The target was a LOG family protein from Candidatus Onthousia.

Target sequence: MNVGIMCGSRDTASMESRLNNSRAVSEIADMGYTFVMGAGETGSMRDVKEILRENGNMLITVGNKFELDRTNADVKVEVSSTFERAERLYENSDVIIFLDGGTGTMSEFYSFLNNKIETNDDKTKLVLYNKEGYYNKVIDDLKRRYKEGLTDNTLKCFKEVKSPLELREHLEKVENKLNNVEERSKVR

Starting binder sequence: DKKVKQGLKEIRKIYDDAMEEALEKLKKSSLEEQKKVYDAISEGMKKTIADYLKKAEEEKKKQ

Structure prediction before any mutation:
Amino acid sequence: MNVGIMCGSRDTASMESRLNNSRAVSEIADMGYTFVMGAGETGSMRDVKEILRENGNMLITVGNKFELDRTNADVKVEVSSTFERAERLYENSDVIIFLDGGTGTMSEFYSFLNNKIETNDDKTKLVLYNKEGYYNKVIDDLKRRYKEGLTDNTLKCFKEVKSPLELREHLEKVENKLNNVEERSKVR
Amino acid sequence: DKKVKQGLKEIRKIYDDAMEEALEKLKKSSLEEQKKVYDAISEGMKKTIADYLKKAEEEKKKQ
Repeated sequence: MNVGIMCGSRDTASMESRLNNSRAVSEIADMGYTFVMGAGETGSMRDVKEILRENGNMLITVGNKFELDRTNADVKVEVSSTFERAERLYENSDVIIFLDGGTGTMSEFYSFLNNKIETNDDKTKLVLYNKEGYYNKVIDDLKRRYKEGLTDNTLKCFKEVKSPLELREHLEKVENKLNNVEERSKVR
Repeated sequence: DKKVKQGLKEIRKIYDDAMEEALEKLKKSSLEEQKKVYDAISEGMKKTIADYLKKAEEEKKKQ
């Protein structure tokens, strides 16, 4: 199963946010997944990749040539724009986890959320890691937009998890669903 | 390799718990002070993990 991880890239991010991101990834790094990330080697993007490398995970990175030349990854996907980066991250992932991050992380979340709605994609799973209410304001804004008739019910298009253990349990469920769909396709 | 991955998870939990406690005590401190403590604990963790992985590799060579 391919697991996308979206997180902040700033070394100036709060140490609590960097710790929360690291705890989340530490919980799932032993599950034998392939991971998909942006190629950056700063802030949580560096912290997370260190955990993944320590556990011997297959790592796919997406970025420009400058970033890719400075990243140690098993597969490197070169892109020339932020839109292409988002598309490559989305299409290479079965499930995408959003950890604490900045505007780039939020841009990806809204882009993928909107793409799921517009294309009726129920295969790519989105997971919002809402430890200590980090994403509460985002969820509240989505509820308000739905209540005002400005969007579909986007809350059904992602899973909210609030702890490393909940994240692990949800990924097990996603993996089991993916295996069952694959088995049915082979029979038919 | 499952035993090695479980050991890594246990080592990281110990250091992450210590980090959380330290950052809570420094909650009202500057980001610079928090970063110094974060970096110090992270450096200790990296050294412990490196030693752990080296031992695991040496054990594998004996087999």

All structures and binding outcomes described here were computed predictions, not measurements.

The binder bearing K35V+Y38D was predicted to engage the target far less tightly than the starting design, which remained the reference. On binder helix 2, K35 and Y38 had both rested against target M15, and Y38 had also contacted target R18 and hydrogen-bonded to target D47. The variant could not be placed reliably, perhaps because the shorter side chains left this patch uncovered.

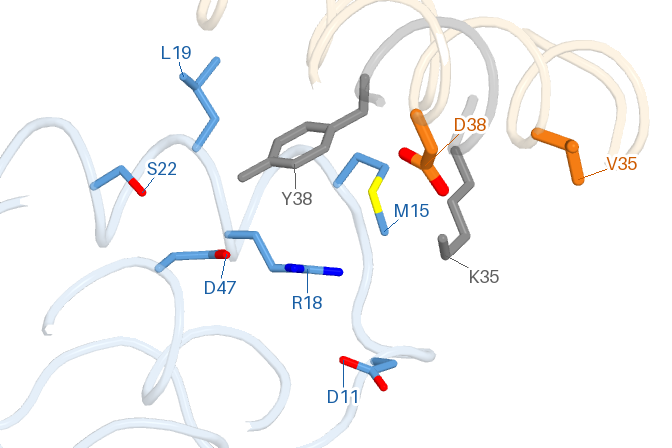
K35V+Y38D overlaid on the reference pose near target M15, R18 and D47, with old side chains gray, new ones orange and target residues blue. Dashes in these pictures mark polar contacts in a single prediction; some don't hold up in repeat predictions, and the text doesn't count them.

The R12I+L23Y variant's affinity was estimated to be far lower than that of the reference. On binder helix 1, R12 had lain against target I51 and formed a salt bridge with target E54, while L23 had contacted target M15. No dependable binding mode emerged; the lost charge or the added bulk could have been responsible.

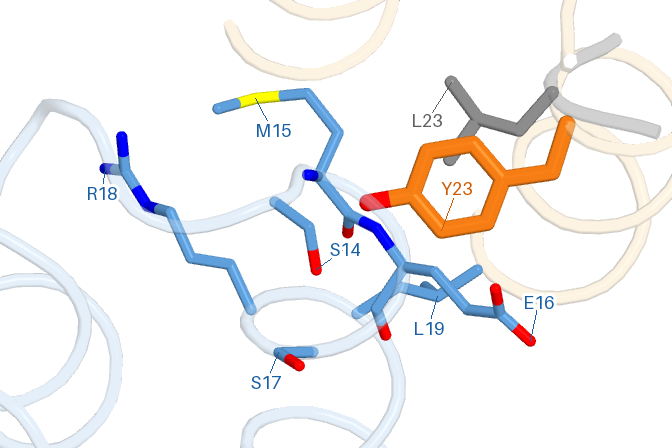
L23Y overlaid on the reference pose near target M15, E16 and L19.

With E20M+Q34M, the binder's modelled hold on the target loosened greatly. Binder E20 had formed a salt bridge with target R23, whereas Q34, on helix 2, had only grazed target M15. The new geometry was uncertain, but neutral methionine's inability to preserve the salt bridge offered a plausible explanation.

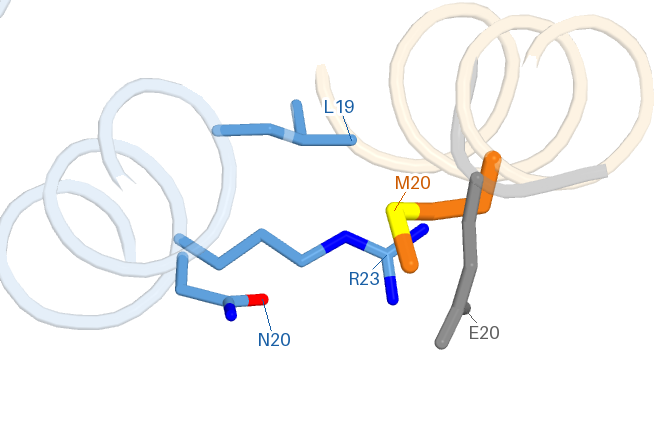
E20M with target L19, N20 and R23.

The binder bearing E20D+Y38W was predicted to engage the target less tightly than the reference did. The shorter D20 contacted target L19 instead of pairing with R23. W38 lay against target M15, R18, L19 and D47 but lacked tyrosine's hydrogen bond to D47. Binder K5 and K9 also lost contact with target D30 and E27, respectively, and gains around target S14, M15 and E16 apparently did not compensate.

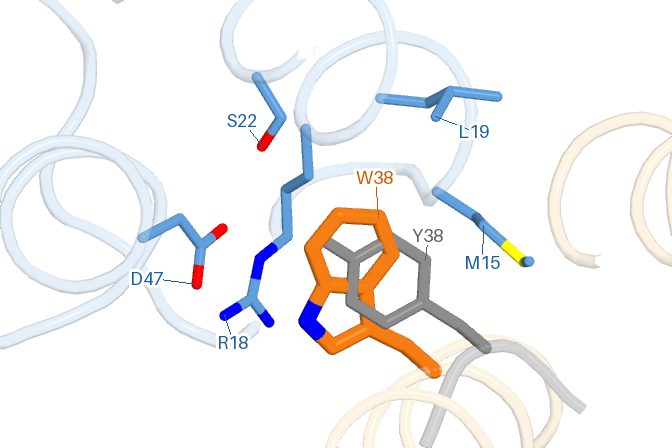
Y38W with target M15, R18, L19 and D47.

The D16S+L31F variant's affinity was estimated to be far higher than that of the reference. On helix 2, L31 had only brushed target T12 and S14, whereas F31 settled against target T12 and M15, plausibly burying more nonpolar surface. On helix 1, S16 kept aspartate's contact and backbone hydrogen bond with target R23 but no longer reached L19. Binder Y38 exchanged its interactions with target R18 and D47 for contact with L19. Neither substitution was isolated, and both were carried into the new reference.

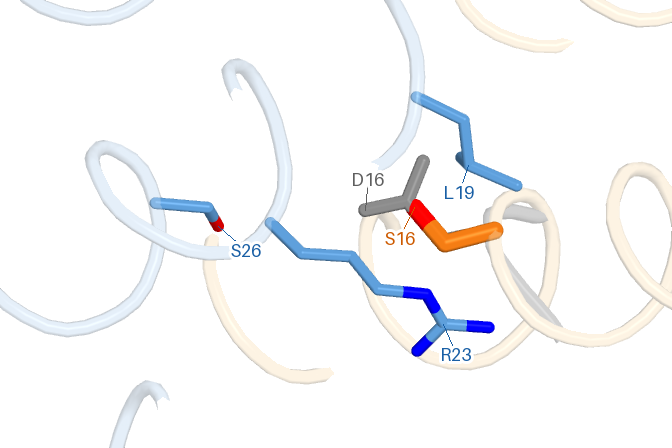
D16S with target L19, R23 and S26.

With L23N+F31T, the predicted hold on the target loosened sharply. Binder L23 had covered target M15 and E16, and F31 had covered target T12 and M15. No reliable placement was found, consistent with polar side chains being poor replacements for the hydrophobic cover around M15.

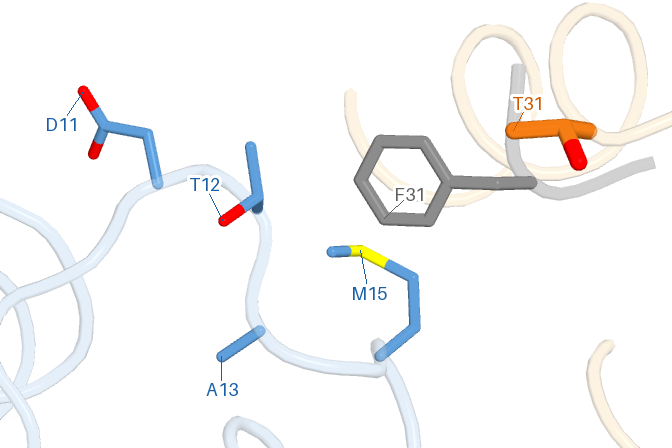
F31T overlaid on the reference pose near target T12 and M15.

The binder bearing R12Y+F31E was predicted to engage the target far less tightly than the reference did. Y12 contacted target S26 and I51 and hydrogen-bonded to E54 and N55, but could not reproduce arginine's salt bridge with E54. E31 merely skimmed target M15, giving up the ring's packing against T12 and M15. Either loss could have outweighed the new hydrogen bonds.

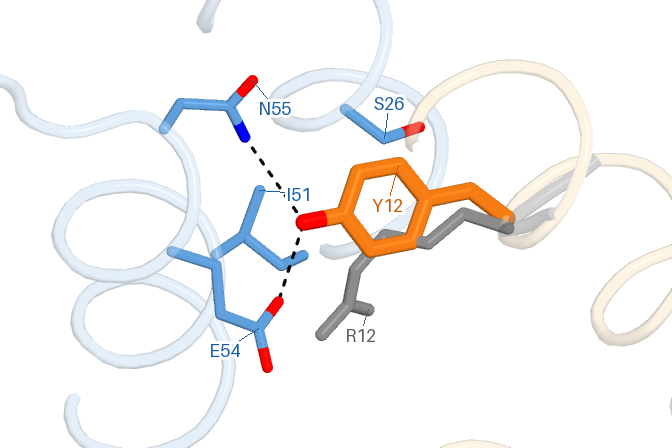
R12Y with target S26, I51, E54 and N55.

The R12F+Y38L variant's affinity was estimated to be far below that of the reference. The substitutions removed the charge that had paired with target E54 and the ring that had lain on target M15 and L19. The complex was too uncertain to assign new contacts, but hydrophobicity alone appeared insufficient at this pair of positions.

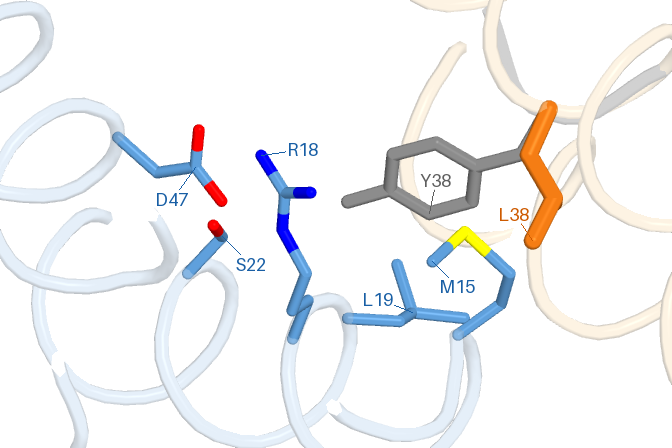
Y38L overlaid on the reference pose near target M15, R18 and L19.

With K35R+Y38F, the computed hold on the target loosened. R35 retained contact with target M15 and hydrogen-bonded to the backbone of target D11, but brought its positive charge near target R18. F38 also kept target M15 while trading L19 for R18. Charge repulsion or the missing hydroxyl may have made these conservative substitutions costly.

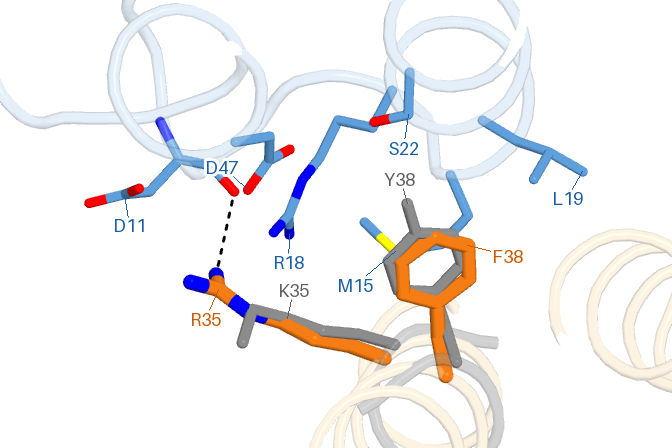
K35R+Y38F with target D11, M15, R18 and L19.

The binder bearing K5R+K46H was predicted to engage the target less tightly than the reference did. Near the start of helix 1, R5 preserved contact with target D30 and added a hydrogen bond to the backbone of target N55. On helix 2, H46 contacted target E50 and hydrogen-bonded to E54, but lysine's salt bridge with E50 disappeared. A mostly neutral histidine probably suited this acidic patch less well.

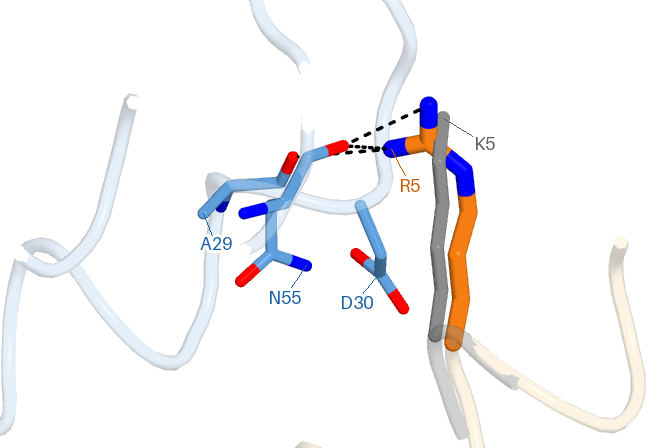
K5R with target A29, D30 and N55.

The S16D+F31K variant's affinity was estimated to be far lower than that of the reference. D16 regained contact with target L19 while keeping R23, but K31 scarcely reached target T12 and no longer covered M15. A flexible, charged chain seemed a poor substitute for the ring, although the restored aspartate might also have contributed.

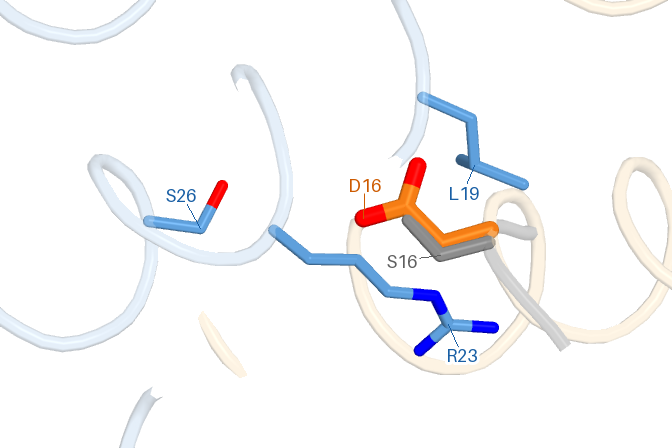
S16D with target L19, R23 and S26.

With E24K+F31L, the modelled hold on the target loosened. Position 24, on helix 1, made no persistent target contact before or after. L31 made none either, forfeiting phenylalanine's contacts with target T12 and M15, and binder Y38 lost target L19. This pointed more directly to the value of F31, though an indirect effect of the charge reversal was not excluded.

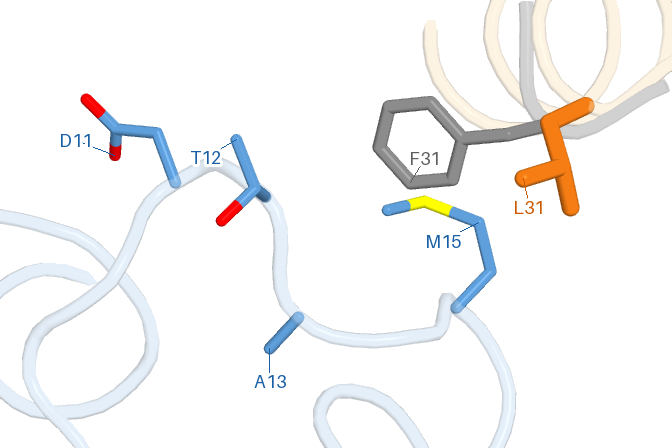
F31L with target T12, A13 and M15.

The binder bearing K5L+S16F was predicted to engage the target more tightly than the reference did. L5 kept contact with target D30 and added N55. Where S16 had contacted only target R23, F16 spread across target L19, S22, R23 and S26 and retained the backbone hydrogen bond, suggesting that the ring filled available space along this helix. Binder R12 gained hydrogen bonds to target S26 and N55, although binder L8 lost target E54 and binder K35 approached the like-charged target R18. Both substitutions entered the new reference, their separate contributions unresolved.

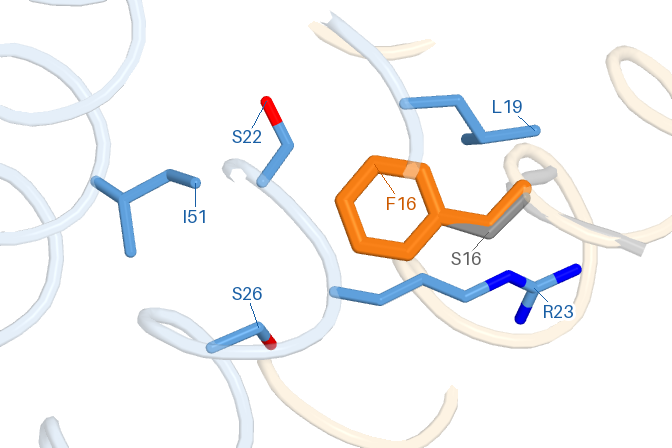
S16F with target L19, S22, R23 and S26.

The L8A+L23P variant's affinity was estimated to be far lower than that of the reference. On helix 1, L8 had contacted target N55, and L23 target M15 and E16; neither replacement maintained any contact. Alanine was probably too short, and proline, which lacks a backbone amide hydrogen, may also have distorted the helix.

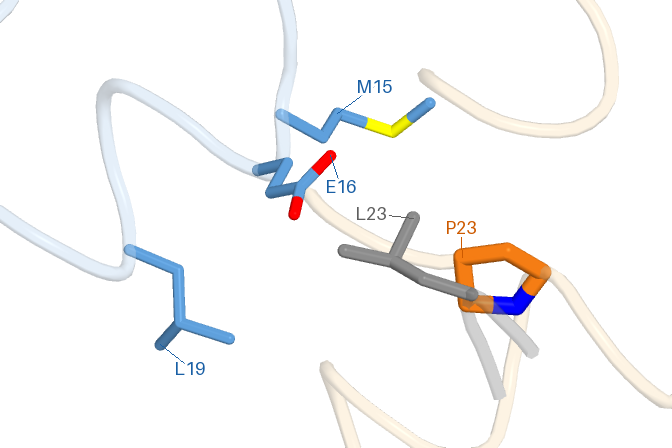
L23P with target M15, E16 and L19.

With L5Q+E20K, the predicted hold on the target loosened. Q5 kept leucine's contacts with target D30 and N55 and added hydrogen bonds to N55. K20, however, abolished the salt bridge with target R23 and only grazed the surface, while binder F16 lost target S26. As with methionine and aspartate at position 20, the result suggested that glutamate's charge and reach both mattered.

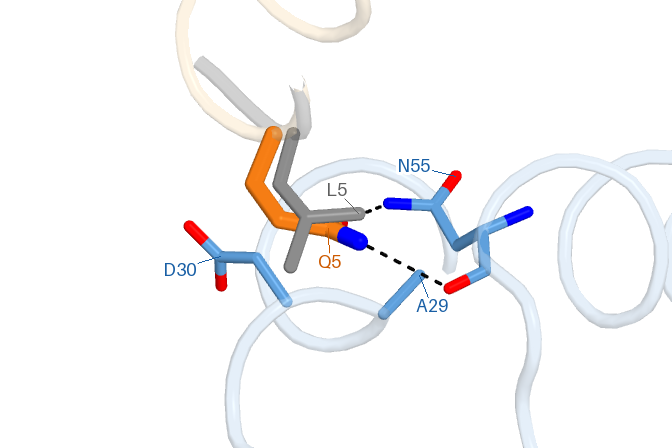
L5Q with target A29, D30 and N55.

The binder bearing L5I+F16W was predicted to engage the target less tightly than the reference did. I5 retained target D30 but lost N55, while W16 kept all of phenylalanine's contacts and added target I51. Binder K9 lost its salt bridge, hydrogen bond and packing with target E27. The larger ring or the β-branched isoleucine may have shifted helix 1, but the contacts did not establish which.

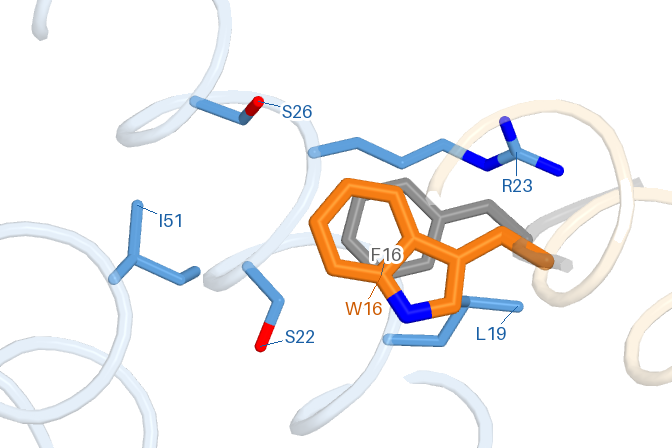
F16W with target L19, S22, R23, S26 and I51.

The best design overall carried K5L+D16F+L31F relative to the start. It was predicted to bind far more tightly than the starting design, through a confidently modelled interface.

Final binder sequence: DKKVLQGLKEIRKIYFDAMEEALEKLKKSSFEEQKKVYDAISEGMKKTIADYLKKAEEEKKKQ

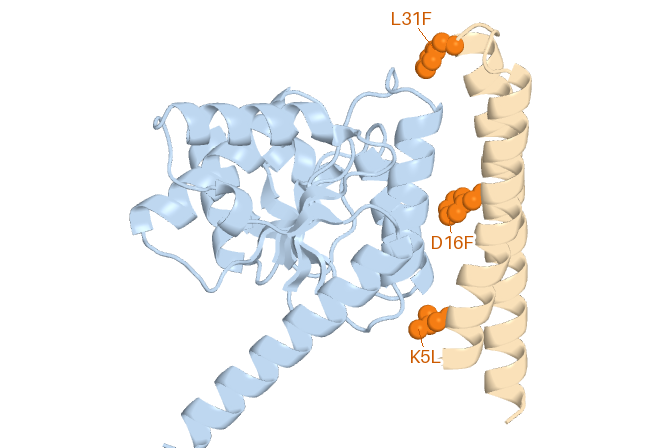
The final complex, with the target pale blue, the binder pale orange and the K5L+D16F+L31F side chains as orange spheres.

The predictions favored a binder that covered target M15 and L19 with hydrophobic and aromatic side chains. These were phenylalanine at binder position 31 against target T12 and M15, leucine at 23 and tyrosine at 38 around M15, and phenylalanine at 16 along the target helix from L19 to S26. Leucines at binder positions 5 and 8 contacted target N55. Around this packing, the favored design kept long, complementary charges: binder K9 with target E27 and D30, R12 with target E54, D17 and E20 with target R23, D39 with target R18, and K46 with target E50.

The predictions disfavored designs with smaller or charged residues at binder position 31, replacements for L23 or Y38, proline within helix 1, or broken salt bridges from positions 12, 20 and 46. Neither extra hydrogen bonds nor tryptophan's larger ring ensured better predicted binding when existing interactions were lost. Because substitutions were always made in pairs, the preferences at individual positions remained inferences.